Scientist: The site centres on a phenylalanine in a helix of the target, a DUF2250 domain-containing protein from the TACK group of archaea.

The target sequence is: MNLDDVIRMIQEELGYGQIKKIGWTEMIIKLEKRGIKRVDIDDALDEAERRKIINIEDGFCKWVEPSKREGEKEKTRTYFKILAEIFKDGEIKFLPPEDLKTALKKRGFDDEEIVRALAEAGRDHVIYYHSRILGSKRKLVAGYSYIPPEDRERFAKAEEADREFSDKWHEKKLSMNDY

The starting minibinder is: NSFDFVPFYLDALLKNSPLFDKIAELIKNGDEERLRKIFKEFQEPYGMTDEELDEFMREVREIVRQ

This is the structural model for those sequences.
Amino acid sequence: MNLDDVIRMIQEELGYGQIKKIGWTEMIIKLEKRGIKRVDIDDALDEAERRKIINIEDGFCKWVEPSKREGEKEKTRTYFKILAEIFKDGEIKFLPPEDLKTALKKRGFDDEEIVRALAEAGRDHVIYYHSRILGSKRKLVAGYSYIPPEDRERFAKAEEADREFSDKWHEKKLSMNDY
Amino acid sequence: NSFDFVPFYLDALLKNSPLFDKIAELIKNGDEERLRKIFKEFQEPYGMTDEELDEFMREVREIVRQ
Repeated sequence: MNLDDVIRMIQEELGYGQIKKIGWTEMIIKLEKRGIKRVDIDDALDEAERRKIINIEDGFCKWVEPSKREGEKEKTRTYFKILAEIFKDGEIKFLPPEDLKTALKKRGFDDEEIVRALAEAGRDHVIYYHSRILGSKRKLVAGYSYIPPEDRERFAKAEEADREFSDKWHEKKLSMNDY
Repeated sequence: NSFDFVPFYLDALLKNSPLFDKIAELIKNGDEERLRKIFKEFQEPYGMTDEELDEFMREVREIVRQ
């Protein structure tokens, strides 16, 4: 089932705006009853939210009126622009969480906006949260790395490969003899 | 300017304790053939360049040495 077909079905379940929201679990069940695999449903929900067709919040899939979609996309682009400025377009490679949050607060973000902005940026591979082993002290430090636009597609593929590799390794952990 | 992928690869490896422990064992035993095989299996799915693989292996050996 191609992605755009499932996104169309999501819109159909919302009556193209006649139904303002459907429970997240209810939406999944309705799409599974159409014979759509869970992985394809999850991908379509993520993409529909990225396109601002829906907003998944408080356990609901909420319809986004077409007239509001461009405004929501512009807000997301503003988040990414501000993050690029904070990281100086990649001159700053890594920031601890408190430093990034402080920089966002200085830009007028409240706590809820920070959570949303970081979640959207992580989803679109603008930033990457990870632990880093730093230099001479071997200290493990968590924080955010900035991903320049030209590296985001490659990073997305590497992250997908990491999930697939971890799954394969889990399935083969009892056969370490192959190494 | 460009994203440094090597820390991402290191994080991926260090989260996988059984694989890391095996790599550490092979490094200590000097089993370069099996090490090369494992590193190549890591390189291909992640899309590592040869230069990134060289740096990745160097960093892994440094971690194990300590």

Colleague: That phenylalanine is F155. Residues we number above 66 are the target's, and the rest are the binder's. The structures and binding changes are all computed, with none confirmed by measurement.

Scientist: Take F to V at position 5, in the binder's first helix, where the ring rests against D151, R154 and F155. Is affinity likely to rise or fall?

Colleague: It is predicted to fall sharply. Valine reaches only R154, and Y9 loses its hydrogen bond to that arginine. A short, branched side chain probably cannot cover this patch.

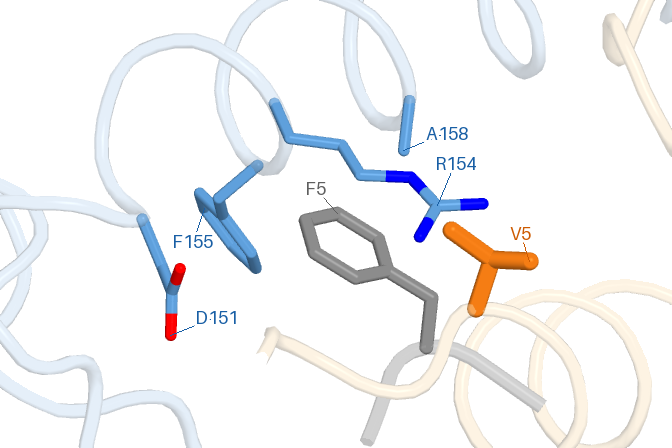
F to V at position 5 near D151, R154, F155 and A158, with the old side chain gray, the new one orange and target residues blue. In every panel, a dashed line is a polar contact in that particular model; the discussion ignores those that don't recur across predictions.

Scientist: How does Q to S at position 66 alter the interaction? This terminal glutamine lies against R138.

Colleague: The predicted interaction is essentially unaltered. Serine makes no lasting contact, so the glutamine's seems dispensable.

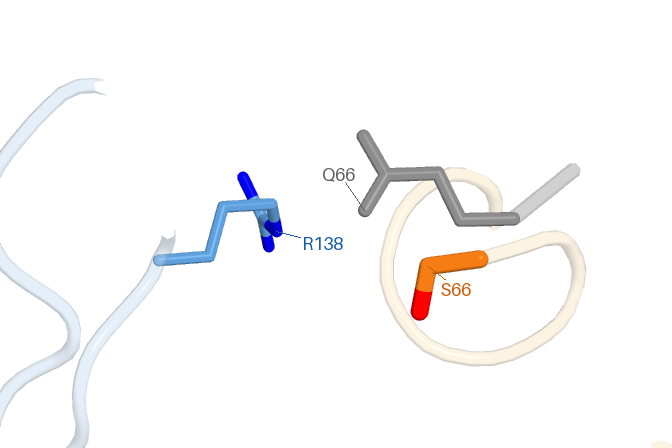
Q to S at position 66, beside R138.

Scientist: L to P at position 19, in the second helix, replaces a leucine touching F165 and W169. Keep or toss?

Colleague: Either, as modelled binding hardly moves, so the baseline stays. Proline still meets W169, and F42 now reaches it too, perhaps compensating.

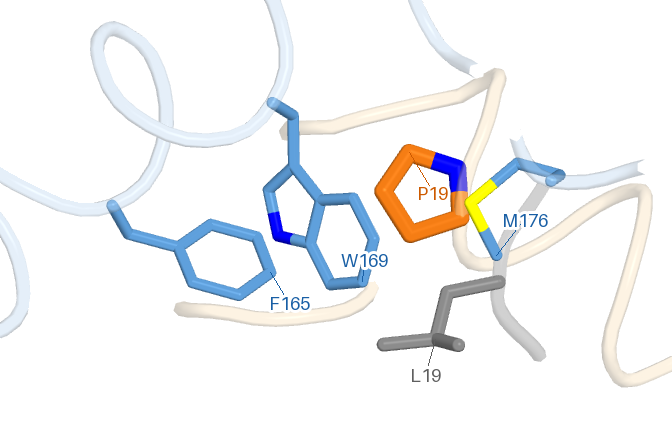
L to P at position 19, with F165, W169 and M176.

Scientist: What happens to affinity with F to M at position 8? This first-helix ring sits among Y128, F155, A158 and E159.

Colleague: Predicted affinity holds steady. Methionine keeps the same partners, suggesting that hydrophobic bulk can serve without a ring.

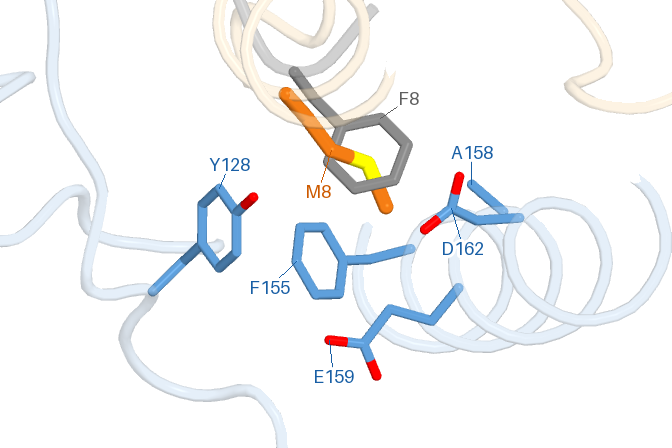
F to M at position 8, with Y128, F155, A158, E159 and D162.

Scientist: Does P to E at position 45 damage binding? The proline, in the third helix, only grazes A161 and F165.

Colleague: No, computed binding is stable. Glutamate forms a salt bridge with K168, though N16 leaves W169. Exposed charge pairs often add little, since water competes for them.

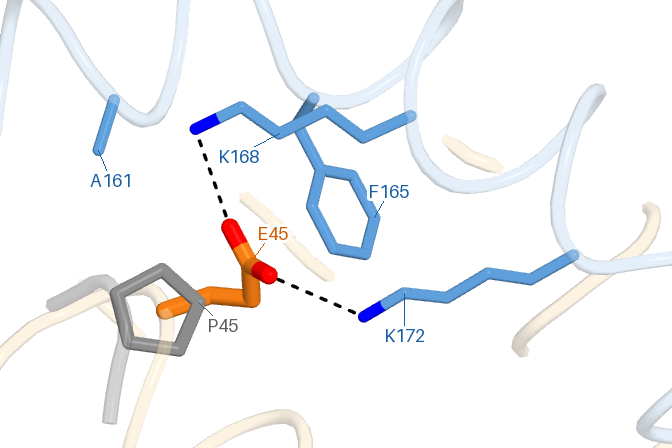
P to E at position 45, with A161, F165, K168 and K172.

Scientist: Would F to G at position 5, removing the ring from D151, R154 and F155, gain or lose affinity?

Colleague: It is expected to lose a great deal. Glycine has no stable target contact, so the patch presumably goes uncovered, and the helix may loosen too.

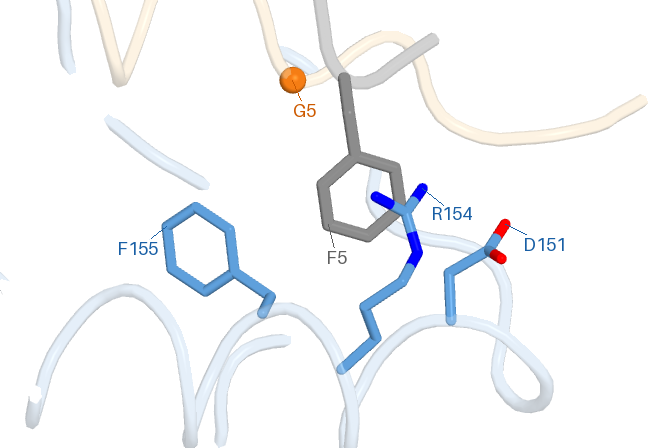
F to G at position 5, with D151, R154 and F155.

Scientist: Now N to A at position 1, F to Y at position 5 and E to S at position 41 together. N1 brushes K93 and P148, F5 covers its usual patch, and E41 packs against and hydrogen-bonds to Y179. How does the interaction change?

Colleague: It is diminished in the prediction. A1 skims the surface, S41 retains the Y179 bond, and Y5 stays on R154 and F155, adding hydrogen bonds to the backbone of D151 and F155. K22 loses Y179. We cannot single out one substitution as the cause.

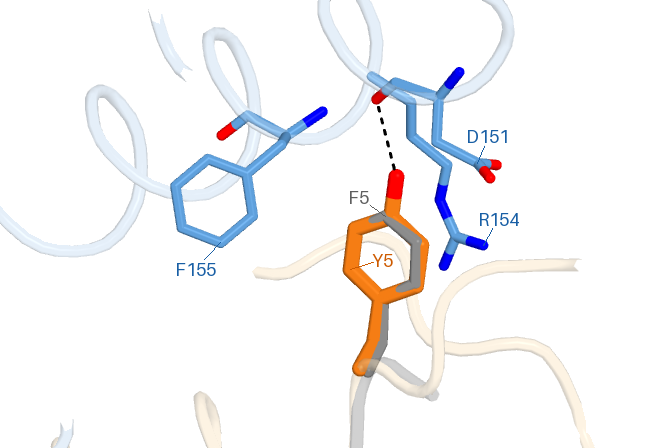
F to Y at position 5, with D151, R154 and F155.

Scientist: F to A at position 3: keep or toss? This loop residue touches Y146, I147, P148, D151 and F155, and its backbone hydrogen-bonds to D151.

Colleague: Either. Predicted binding is about the same, and the baseline stands. Alanine retains I147, D151 and the backbone bond, which may matter more than the ring.

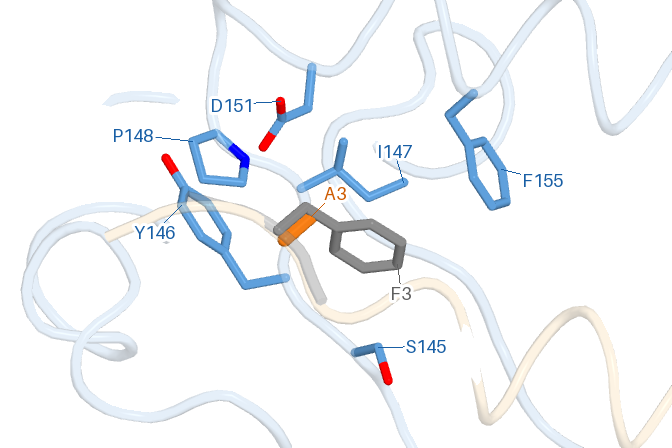
F to A at position 3, with S145, Y146, I147, P148, D151 and F155.

Scientist: What does K to H at position 22 do to affinity? This second-helix lysine lies against M176 and Y179 and hydrogen-bonds to the Y179 backbone.

Colleague: Predicted affinity rises, and this becomes the baseline. Histidine keeps M176 and the backbone bond but no longer packs against Y179, while P7 picks up R132. That contact also appears in neutral designs, so the contacts don't really explain the gain.

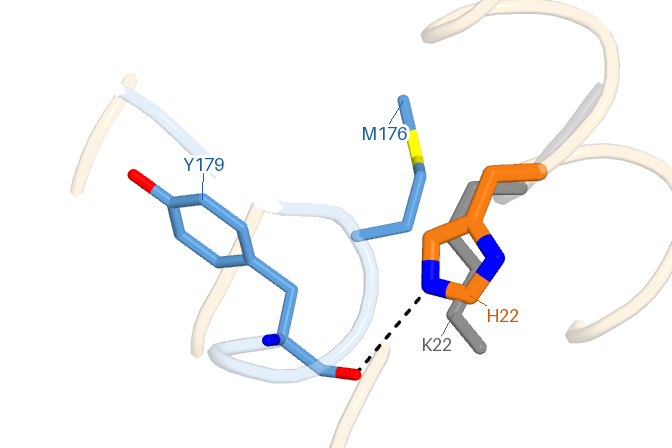
K to H at position 22, with M176 and Y179.

Scientist: Do F to N at position 3, F to H at position 8 and I to W at position 63 together damage binding? F3 lies on the patch around I147 and D151, F8 between Y128 and F155, and I63, in the fourth helix, on I133.

Colleague: They do, severely, in the prediction, and no reliable bound arrangement emerges. Making two hydrophobic contacts polar while enlarging another could be too much, but their effects cannot be separated.

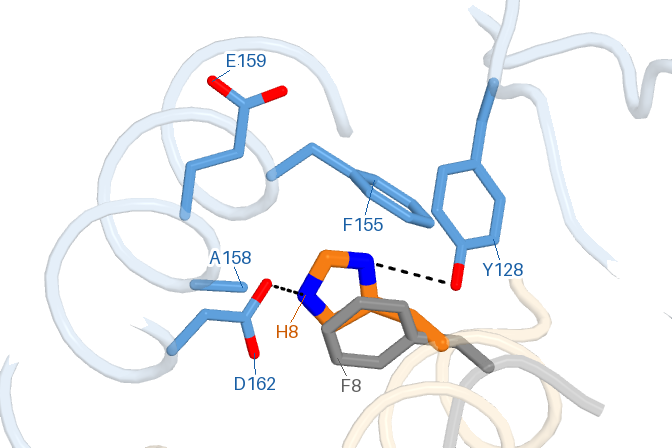
F to H at position 8, with Y128, F155, A158, E159 and D162.

Scientist: Consider K to R at position 37, E to L at position 41 and E to W at position 52. K37 hydrogen-bonds to the D178 backbone, E41 touches Y179, and E52 forms a salt bridge with R154. Gain or loss?

Colleague: A large loss is likely, and the binder's placement becomes uncertain. Losing the charge partner of R154 is a plausible cause, though this design doesn't isolate it.

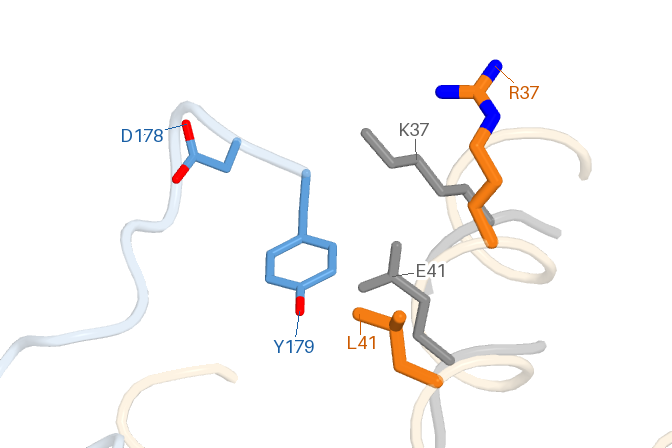
K to R at position 37 and E to L at position 41, overlaid on the earlier design's pose near D178 and Y179.

Scientist: How does F to S at position 8 alter the interaction, given that ring's contacts with Y128, F155, A158 and E159?

Colleague: The modelled interaction is greatly diminished, with no dependable pose. Serine is probably too small and polar to fill the space.

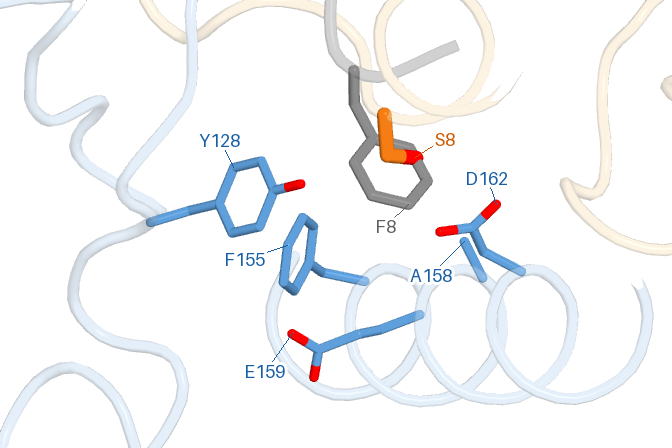
F to S at position 8, overlaid on the earlier design's pose among Y128, F155, A158, E159 and D162.

Scientist: And F to Y at position 8, among those same neighbours: keep or toss?

Colleague: Either, since predicted binding is largely unaffected, so the baseline keeps phenylalanine. Tyrosine holds Y128, F155 and A158, apparently preserving enough nonpolar surface.

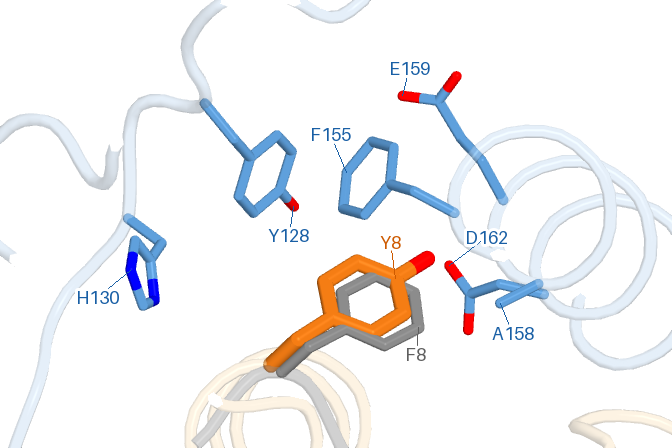
F to Y at position 8, with Y128, H130, F155, A158, E159 and D162.

Scientist: What happens to affinity with L to A at position 19, F to M at position 42 and P to A at position 45? L19 touches F165 and W169, F42 touches F165, and P45 grazes A161.

Colleague: Computed affinity rises, and all three enter the baseline. A19 meets W169, M42 keeps F165, A45 brushes A161 and F165, and H22 now reaches W169. Slimmer side chains may let the helices settle closer, and alanine suits a helix better than proline, but the credit belongs to the combination.

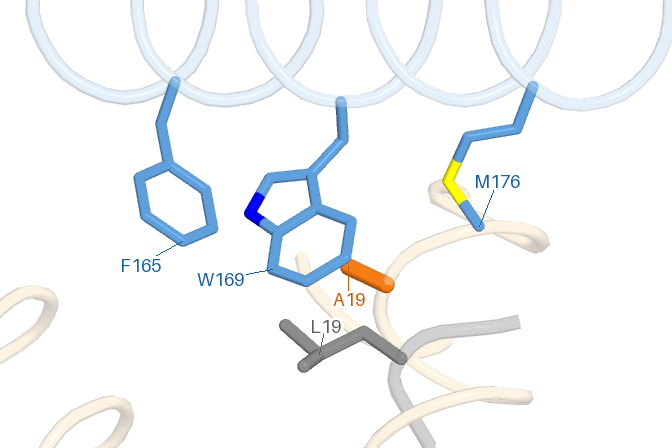
L to A at position 19, with F165, W169 and M176.

Scientist: Does F to Q at position 8 damage binding? The ring still sits against Y128, F155, A158 and E159.

Colleague: It does, heavily, by prediction. Glutamine reaches Y128 and F155 but loses the others. It is close to methionine in size, so its polarity is the likely problem.

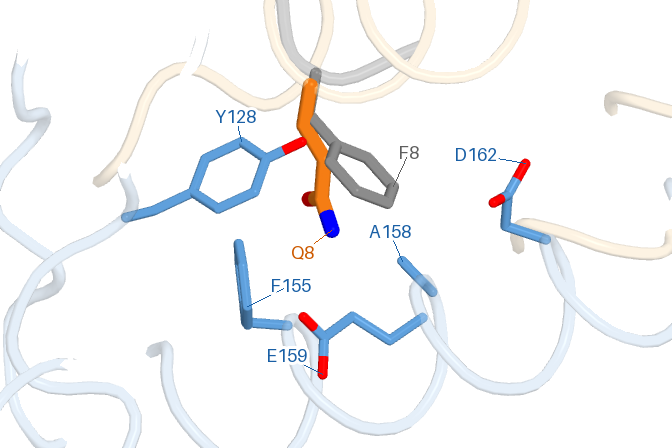
F to Q at position 8, with Y128, F155, A158, E159 and D162.

Scientist: Is M to E at position 48 likely to gain or lose affinity? This loop methionine makes only glancing contact with R154.

Colleague: It is likely to lose a lot, and no trustworthy pose remains, despite the nearby positive charge. So faint a contact doesn't explain that. Methionine may support the binder's own fold.

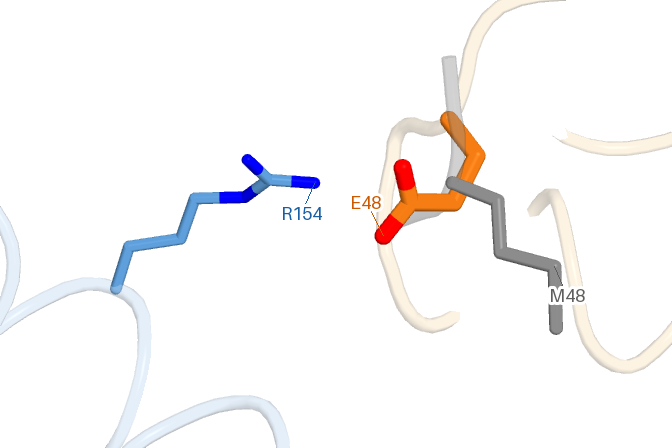
M to E at position 48, overlaid on the earlier design's pose beside R154.

Scientist: How does F to L at position 5 alter the interaction? In this baseline the ring rests on R154 and F155.

Colleague: The predicted interaction is diminished, so phenylalanine stays. Leucine keeps both partners and adds A158, but the binder's N-terminus loses G90, E91 and K93. A flat ring probably fits this surface better than a branched chain.

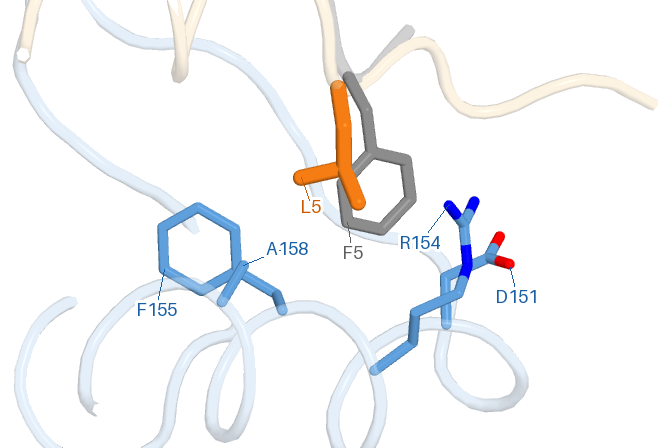
F to L at position 5, with D151, R154, F155 and A158.

Scientist: Which design comes out best?

Colleague: The one carrying H22, A19, M42 and A45, predicted to bind far better than the start.

Its sequence is: NSFDFVPFYLDALLKNSPAFDHIAELIKNGDEERLRKIFKEMQEAYGMTDEELDEFMREVREIVRQ

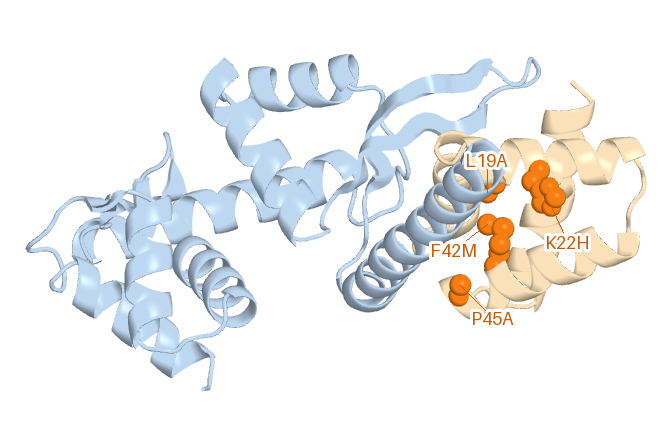
The final complex, with the target pale blue, the binder pale orange and side chains that differ from the start as orange spheres.

Scientist: So what does this target want from a binder?

Colleague: The predictions favor hydrophobic cover around F155: phenylalanine at position 5, and phenylalanine, methionine or tyrosine at position 8. The best model also has Y9, E52 and the G47 backbone engaging R154, D11 bonding to Y128, and Y46 to D162, though none is tested alone. Near F165 and W169, the favored set is histidine at 22 with alanine at 19 and 45 and methionine at 42. Position 3 tolerates alanine, and 66 serine. The predictions argue against smaller side chains at 5, serine or glutamine at 8, and glutamate in place of M48.